# Nanobody recognition of a DUF655 domain-containing protein

Target, a DUF655 domain-containing protein: MSDTESGDDGEPAVVLDFLPHGKSEDDRPQYQKQPLAYAMGTEDFRLYEIVVGEETDVTFGDRIDVHSTDFDRVSVVEYDDLPSGAQSELDYAVEDLVEAEAGRFVDFYNEAQPITLRLHQLNLLPGIGKKLRNSILDERKRKPFESFEELEERVSGLHNPKEVLVERILEELSEDDLKYSRFVRREDQS

Starting nanobody, numbered sequentially: QVQLVETGGGLVQPGGSLRLSCTASGFTFFFRHMNWVRQAPGKGLEWLSGITGLRGKRYYADSVKGRFTISRDNAKNTLYLQMNSLQPDDTAVYFCARERRSVSEEIEYYWGQGTQVTVSS

Co-folded model of the target and the binder:
């Protein structure tokens, strides 16, 4: 059935950092600097800069709705636009999300598709070449994977299947010239 | 540009120890899986060890397991290889390696220039 939920106003994100006094490199006087939050979208990994109201209770690690009326402004930003604290937290945020939604990310291994005649979505993951990709494809035909632990047990030579996904997501977040982006959706991508 | 610079090689007696370092620049180091490989005279490349970025899980080829220890210092963008109980057949050029972004089903690497290790009495 069609998944035509009405425009789902919610766009879930996780807070990476909160700067109650704005960016330190902002040259404006302190009273002109608004509180800022930085967040990562949990569905498409978009990065946000959020101007929050002074009375809004936003803390690191919170799950928020990007479209909340409590926020004064929300802007899509790139990895290089993040302050260093948010960049440092991004790796933990991605790993925590992949752990919290393990079924979704295990299903990447179950459902990954060819890109070209010789390139597969599985090959986008670090350490996964032709041989290991074929092993994953063969094993998933026998039975879909139900966990990262099962993946590692059933596929000889596949180590840390969760961590290789996290590394790829972080690569897609931090590199703006990748030919293929499977997990991260950037503004205006088609 | 990705740059990997190995140091710490040299001449050592059998049974001795050396610590190799690799300084990385031109990419975000802390989450990248990093590797050590070597090439003995007249031989192909041999993968020795790998370490994951975030959790630092370590992997070793059977030929070096128990003798070599890979580690990293993400604050210094530096990868290490501690080599103990060195034997003459460990003589090789040692390279620091990072996977290159995949554009094909084959795994490709960025390599450093390497550092020579010679084990001889």
């Amino acid at each position: 059935m069609s998944d035509t939920e009405s425009g789902d106003d919610g766009e879930p994100a996780v807070v990476l950092d909160f700067l109650p006094h704005g960016k330190s490199e902002d040259d404006r006087p302190q009273y002109q600097k608004q509180p800022l939050a930085y967040a990562m979208g949990t569905e498409d990994f978009r990065l946000y800069e959020i101007v929050v109201g002074e009375e809004t209770d936003v803390t690191f690690g919170d799950r928020i709705d990007v479209h909340s009326t409590d926020f004064d402004r929300v802007s899509v930003v790139e990895y290089d636009d993040l302050p260093s604290g948010a960049q440092s937290e991004l790796d933990y945020a991605v790993e925590d999300l992949v752990e919290a939604e393990a079924g979704r990310f295990v299903d990447f291994y179950n459902e990954a598709q060819p890109i070209t005649l010789r390139l597969h979505q599985l090959n986008l993951l670090p350490g996964i070449g032709k041989k290991l990709r074929n092993s994953i494809l063969d094993e998933r035909k026998r039975k879909p994977f139900e966990s990262f632990e099962e993946l590692e047990e059933r596929v000889s030579g596949l180590h840390n299947p969760k961590e290789v996904l996290v590394e790829r997501i972080l690569e897609e977040l931090s590199e703006d010239d990748l030919k293929y982006s499977r997990f991260v959706r950037r503004e205006d991508q088609s | 540009q990705v740059q990997l610079v190995e140091t710490g090689g040299g001449l050592v007696q059998p049974g001795g120890s050396l610590r190799l370092s690799c300084t990385a620049s031109g990419f975000t180091f802390f989450f990248r899986h990093m590797n050590w490989v070597r090439q003995a005279p007249g031989k192909g490349l041999e993968w020795l060890s790998g370490i994951t970025g975030l959790r630092g899980k370590r992997y070793y080829a059977d030929s070096v397991k128990g003798r070599f220890t890979i580690s990293r210092d993400n604050a210094k963008n530096t990868l290490y290889l501690q080599m103990n109980s060195l034997q003459p057949d460990d003589t090789a050029v040692y390279f620091c390696a990072r996977e290159r972004r995949s554009v094909s089903e084959e795994i490709e690497y960025y390599w450093g220039q390497g550092t020579q290790v010679t084990v001889s009495s």

All structures and outcomes were computed predictions, with nothing measured in a laboratory.

## The CDR1 and CDR2 face

The first trial made L54I in CDR2, where leucine lay against target D91, E163 and V166. Predicted binding was weaker than for the parent, meaning the best design so far, which was replaced only when a variant improved on it. Isoleucine touched target D91 and L170, and binder T52 lost its hydrogen bond to target E163. Branching near the backbone may have fitted poorly.

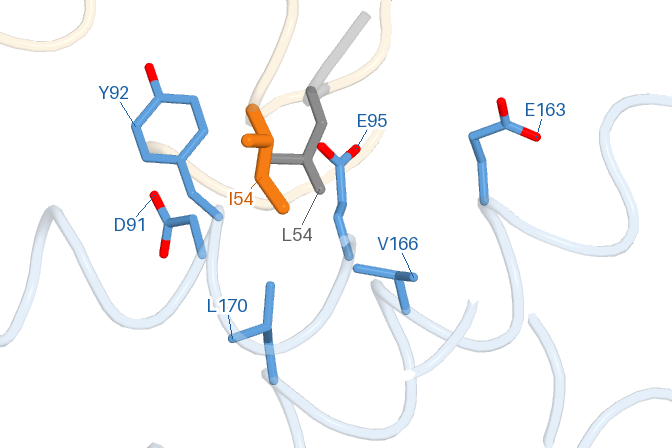
L54I near target D91, E163 and L170, with the old side chain gray, the new orange and target residues blue. Each close-up shows one of several predicted models, with close polar atoms joined by dashes; the text counts only contacts that most of the models share.

Next came F31L+R32M+R55K. In CDR1, F31 had touched target E167, L170 and E171, and R32 had paired with target E171 and E175; CDR2's R55 had engaged target E95 and E163. Predicted affinity was far lower. No reliable binding arrangement emerged, and no single edit could be blamed.

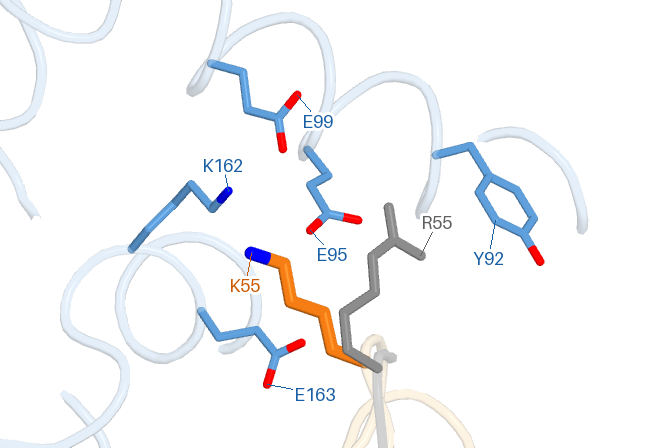
R55K, overlaid on the parent's pose, near target E95 and E163.

F30I+Y59F+E99N altered all three loops, at residues contacting target D91, H159/N160 and P126/G127, respectively. The combination was predicted to weaken binding greatly. Its placement was uncertain, although phenylalanine necessarily lacked tyrosine's hydrogen-bonding hydroxyl.

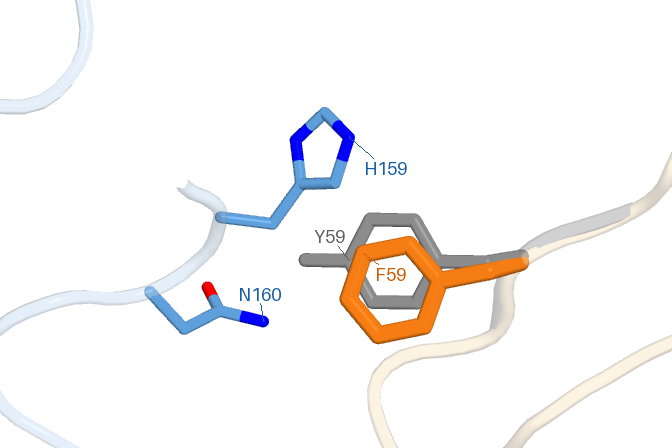
Y59F, overlaid on the parent's pose, beside target H159 and N160.

## CDR3 and the surrounding contacts

S102D replaced a CDR3 serine that hydrogen-bonded to the backbone of target N123. Predicted binding was much stronger, and this variant became the parent. Aspartate formed a salt bridge with target R168, hydrogen-bonded to the K179 and Y180 backbone, and rested against Y180. Binder R101 also gained bonds to the backbone of target L124 and L125. The carboxylate probably suited a site combining positive charge with backbone donors.

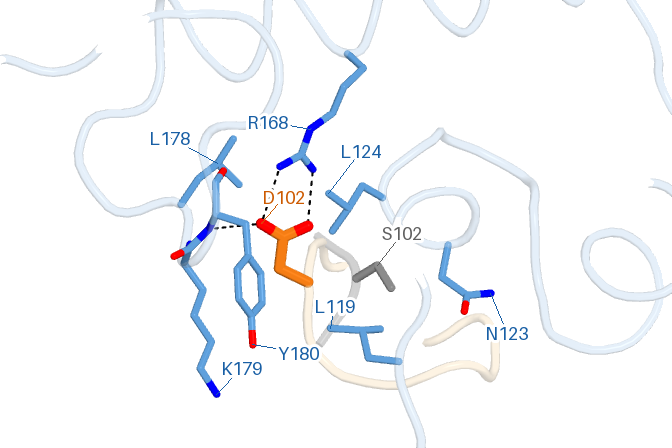
S102D among target N123, R168, K179 and Y180.

In F27W+F30I+R101G, the phenylalanines had grazed target E175 and touched D91, respectively, while arginine had engaged the target's L124–P126 loop, E171 and L178. Predicted affinity was much lower. Tryptophan remained peripheral, and binder I30 and G101 made no stable target contact. Losing arginine's broad reach was a plausible cause, though it was not isolated.

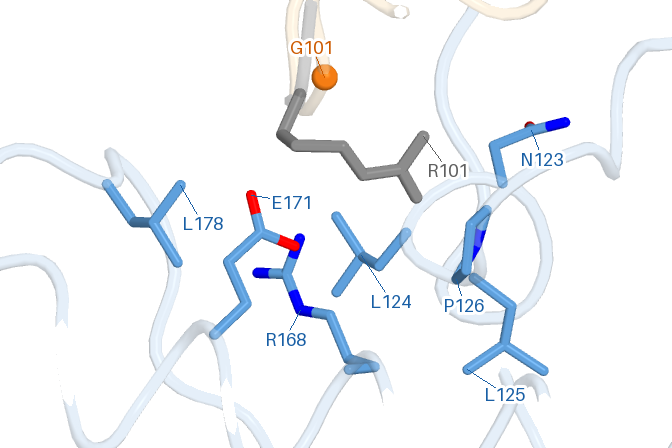
R101G near target L124, L125, P126, E171 and L178.

F31H+K57N+D102E changed the ring beside target L170 and E171, a CDR2 lysine bonded to target N160, and the aspartate paired with target R168. Predicted binding was weaker. Histidine hydrogen-bonded to target D91 and S174, asparagine bonded to target E163, and glutamate retained aspartate's polar partners. These reasonable contacts did not explain the decline.

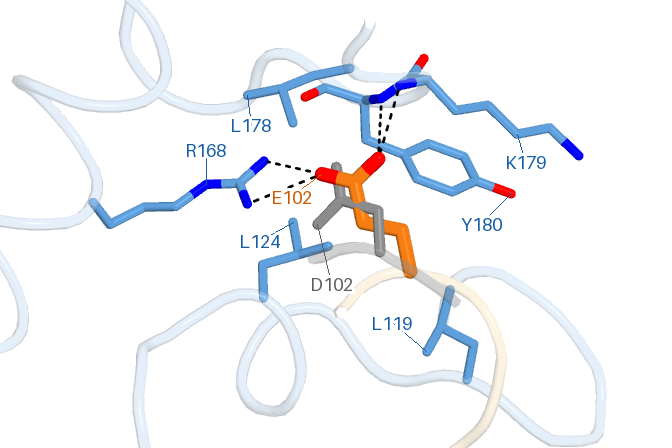
D102E among target L124, R168, K179 and Y180.

K57H+D102E+E105V revisited the partners of target N160 and R168, and replaced a CDR3 glutamate paired with target K130 and R133. These edits were predicted to weaken binding sharply. Histidine bonded to target E163 and the new glutamate held R168. Valine kept a backbone bond to target K130 but could form neither salt bridge, a likely contributor to the loss.

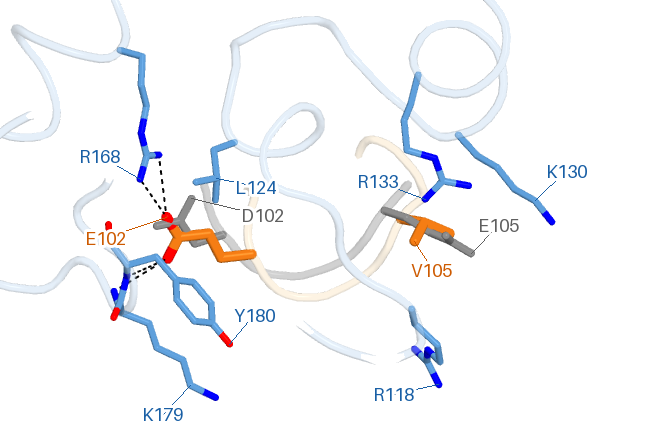
E105V and D102E with target K130, R133, R168 and Y180.

## CDR1 along the acidic helices

F31H was then tried alone, replacing the ring against target E167, L170, E171 and S174. Predicted affinity was lower. Histidine touched target L170 and hydrogen-bonded to S174 but left both glutamates. In this parent, the polar bond apparently did not repay the lost packing.

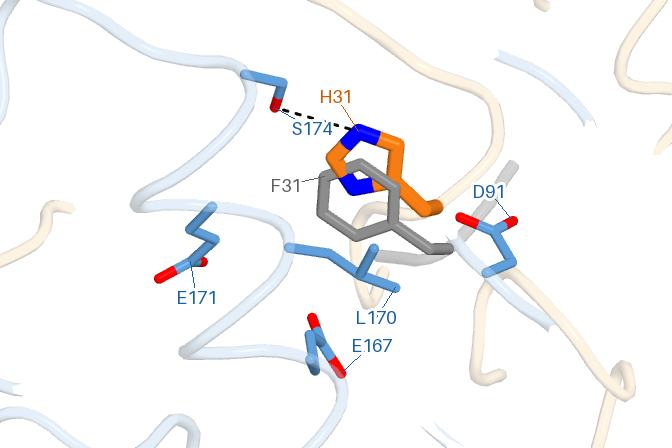
F31H beside target E167, L170, E171 and S174.

R32F exchanged the arginine that formed salt bridges with target E171 and E175. Predicted binding was far weaker, and the nanobody could not be placed with confidence. A neutral ring was presumably a poor partner for this acidic patch.

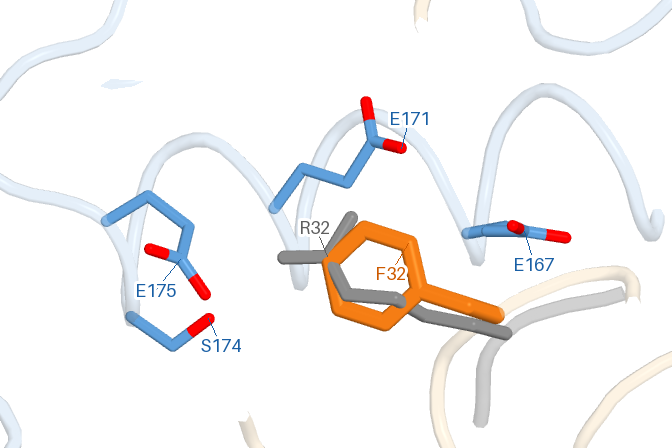
R32F, overlaid on the parent's pose, near target E171 and E175.

H33T replaced a histidine that leaned on target E167 and hydrogen-bonded to it through side chain and backbone. The edit was predicted to strengthen binding and was carried forward. Threonine preserved the hydrogen bonding, while binder R101 gained a salt bridge to target E167. The smaller residue may have made room for that pairing.

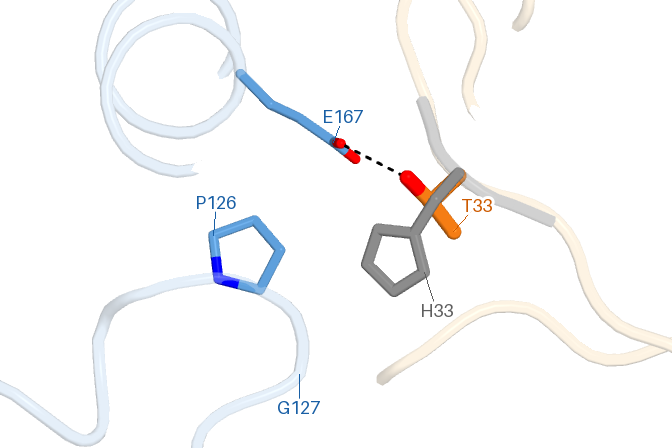
H33T near target P126, G127 and E167.

Before F30R+F31H+K57T, binder F30 only brushed target Y79 and D91, F31 covered target L170, E171 and S174, and K57 engaged target N160 and E163. Predicted affinity was higher, and all three edits entered the parent. Arginine hydrogen-bonded to target Y79 and paired with D91. Histidine lay against target Y79 and L170 and bonded to D91 and S174, while threonine bonded to target E163. Since F31H alone had been unfavorable earlier, its new neighbors may have supported it in a polar network or simply outweighed its cost.

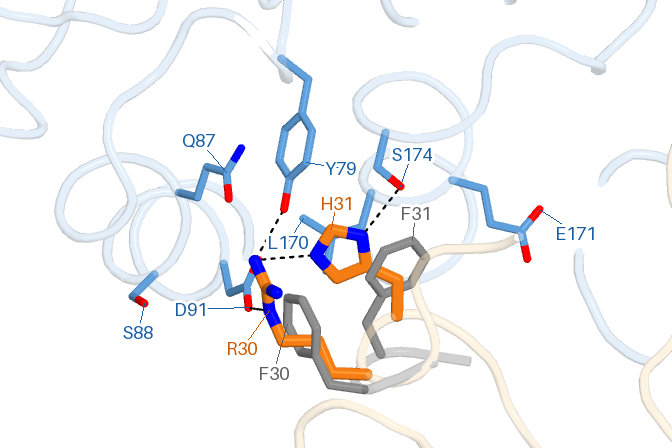
F30R and F31H with target Y79, D91, L170 and S174.

## The CDR2 edge

R55E reversed the charge of an arginine paired with target E95. Predicted binding was about the same, and the parent was retained. Glutamate sat near target E95 and E163 despite their like charges, suggesting that the original salt bridge contributed little.

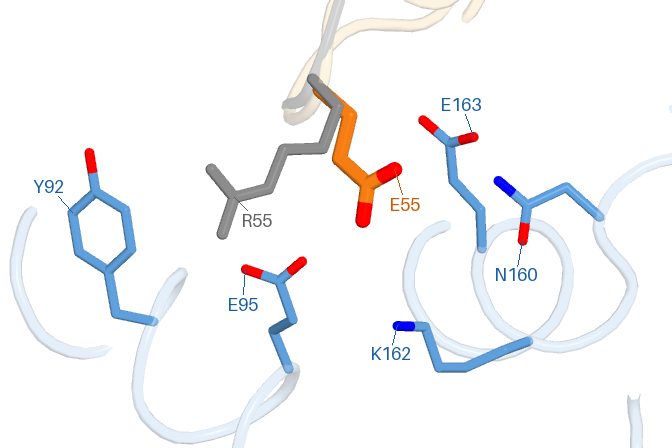
R55E beside target E95 and E163.

Y59R replaced a tyrosine that touched target H159 and hydrogen-bonded to N160. Predicted affinity hardly changed, so tyrosine stayed. Arginine kept only the contact with target H159, implying that the hydrogen bond was dispensable.

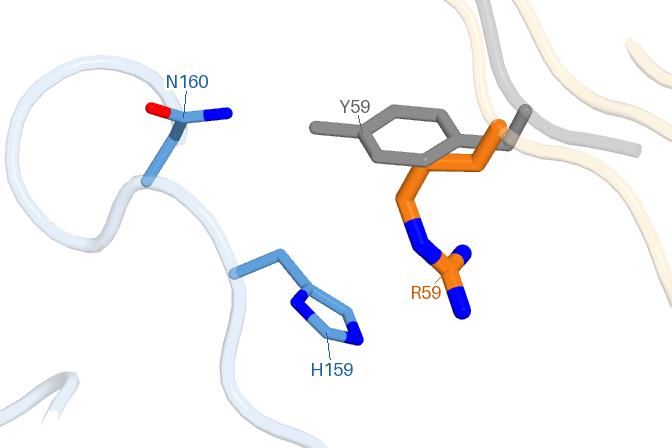
Y59R beside target H159 and N160.

L54K put a positive charge where leucine now rested on target D91 and E95. It was predicted to weaken binding. Lysine touched both and added target Y92, but formed no salt bridge. Its charge may have lost hydration without compensation.

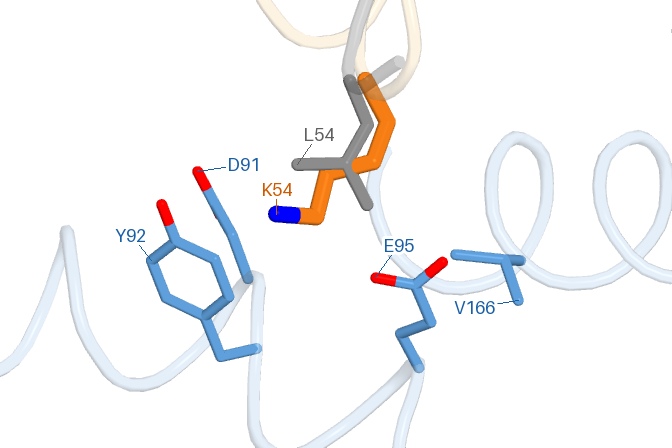
L54K near target D91, Y92 and E95.

## Across the three loops

R30L+R32Q+R101E replaced arginines paired with target D91, E171 and E167/E171, respectively. Predicted binding was much weaker, with no dependable pose. Stripping positive charge from loops facing an acidic surface probably hurt, though the individual effects could not be separated.

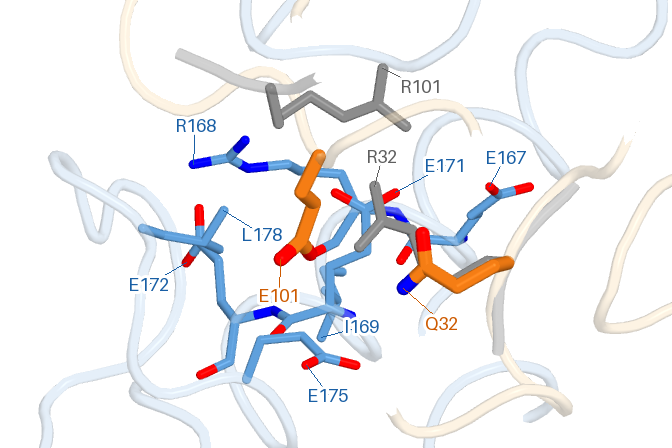
R101E and R32Q, overlaid on the parent's pose, near target E167, E171 and E175.

F27T+T57K+E105M changed residues that skimmed target E175, bonded to E163, and paired with K130 and R133, respectively. Predicted affinity was far lower. Threonine hydrogen-bonded to target E175 and lysine returned to target N160. Methionine made backbone bonds but no salt bridges. As with valine, this pointed to a need for charge at binder position 105 without isolating it.

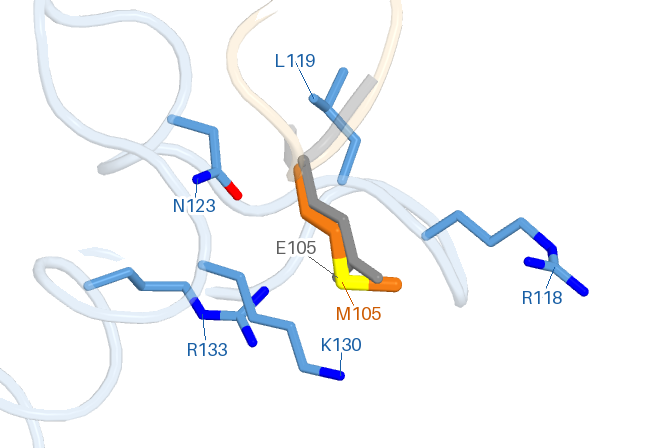
E105M near target R118, K130 and R133.

L54M offered another replacement for the leucine against target D91 and E95. Predicted binding was essentially unchanged, and leucine was kept. Methionine additionally reached target Y92 and L170 without evident benefit. Taken with isoleucine and lysine, this suggested a preference for a nonpolar chain unbranched near the backbone.

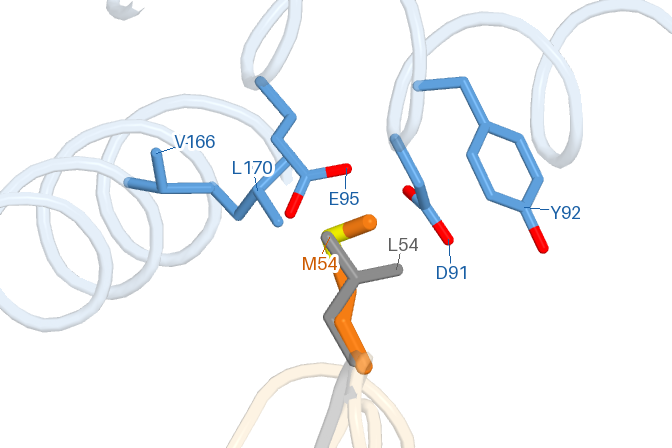
L54M among target D91, Y92, E95 and L170.

T28K+R101Y+E105D altered a CDR1 threonine beside target S174 and E175, the arginine paired with target E167 and E171, and the glutamate paired with target K130 and R133. Together they were predicted to weaken binding. Lysine gained a salt bridge to target D80, tyrosine hydrogen-bonded to target E167, and aspartate kept only the bridge to target R133. The ion pairs lost from CDR3 may have outweighed the gain.

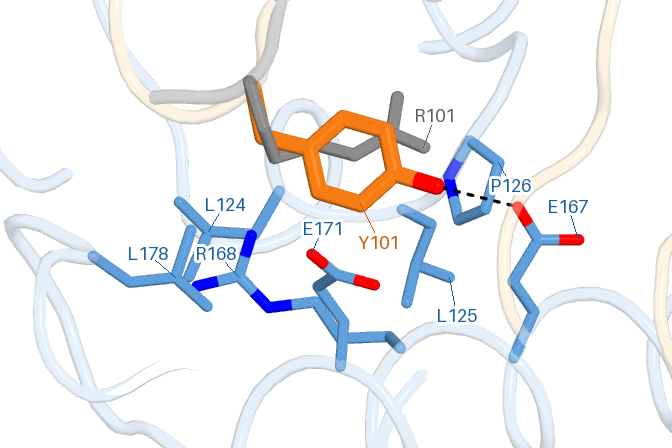
R101Y near target P126, E167 and E171.

## The whole interface

The best design carried F30R+F31H+H33T+K57T+S102D. Its predicted binding was far stronger than that of the starting nanobody, and its interface was confidently modelled.

Final sequence: QVQLVETGGGLVQPGGSLRLSCTASGFTFRHRTMNWVRQAPGKGLEWLSGITGLRGTRYYADSVKGRFTISRDNAKNTLYLQMNSLQPDDTAVYFCARERRDVSEEIEYYWGQGTQVTVSS

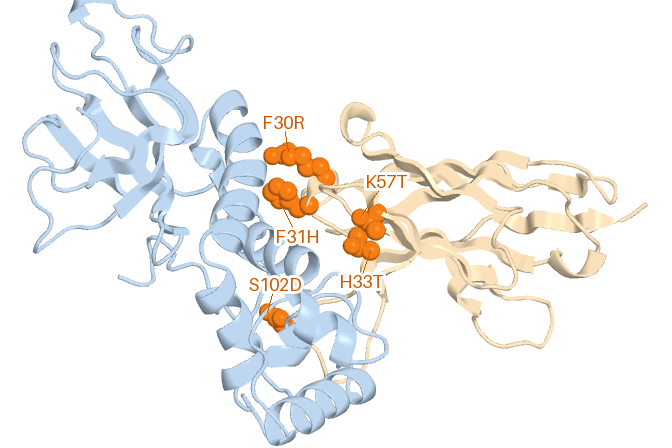
The final complex, with the target pale blue, the binder pale orange and side chains differing from the start as orange spheres.

The predictions favored charges matched to each patch of the target. In CDR3, the clearest preference was aspartate at 102, facing target R168 and the K179–Y180 backbone. Combined edits also supported arginine at 101 for target E167 and E171, and glutamate at 105 for target K130 and R133.

In CDR1, they favored arginine at 32 beside target E171 and a small hydrogen-bonding threonine at 33 beside target E167. Binder R30, H31 and T57 were favored only as a group. CDR2 accepted leucine or methionine at 54 and tolerated charge changes at 55 and 59.

The predictions argued against isoleucine or lysine at binder position 54, phenylalanine at 32, histidine introduced alone at 31, and combinations that removed the positive charge at 101 or the negative charge at 105.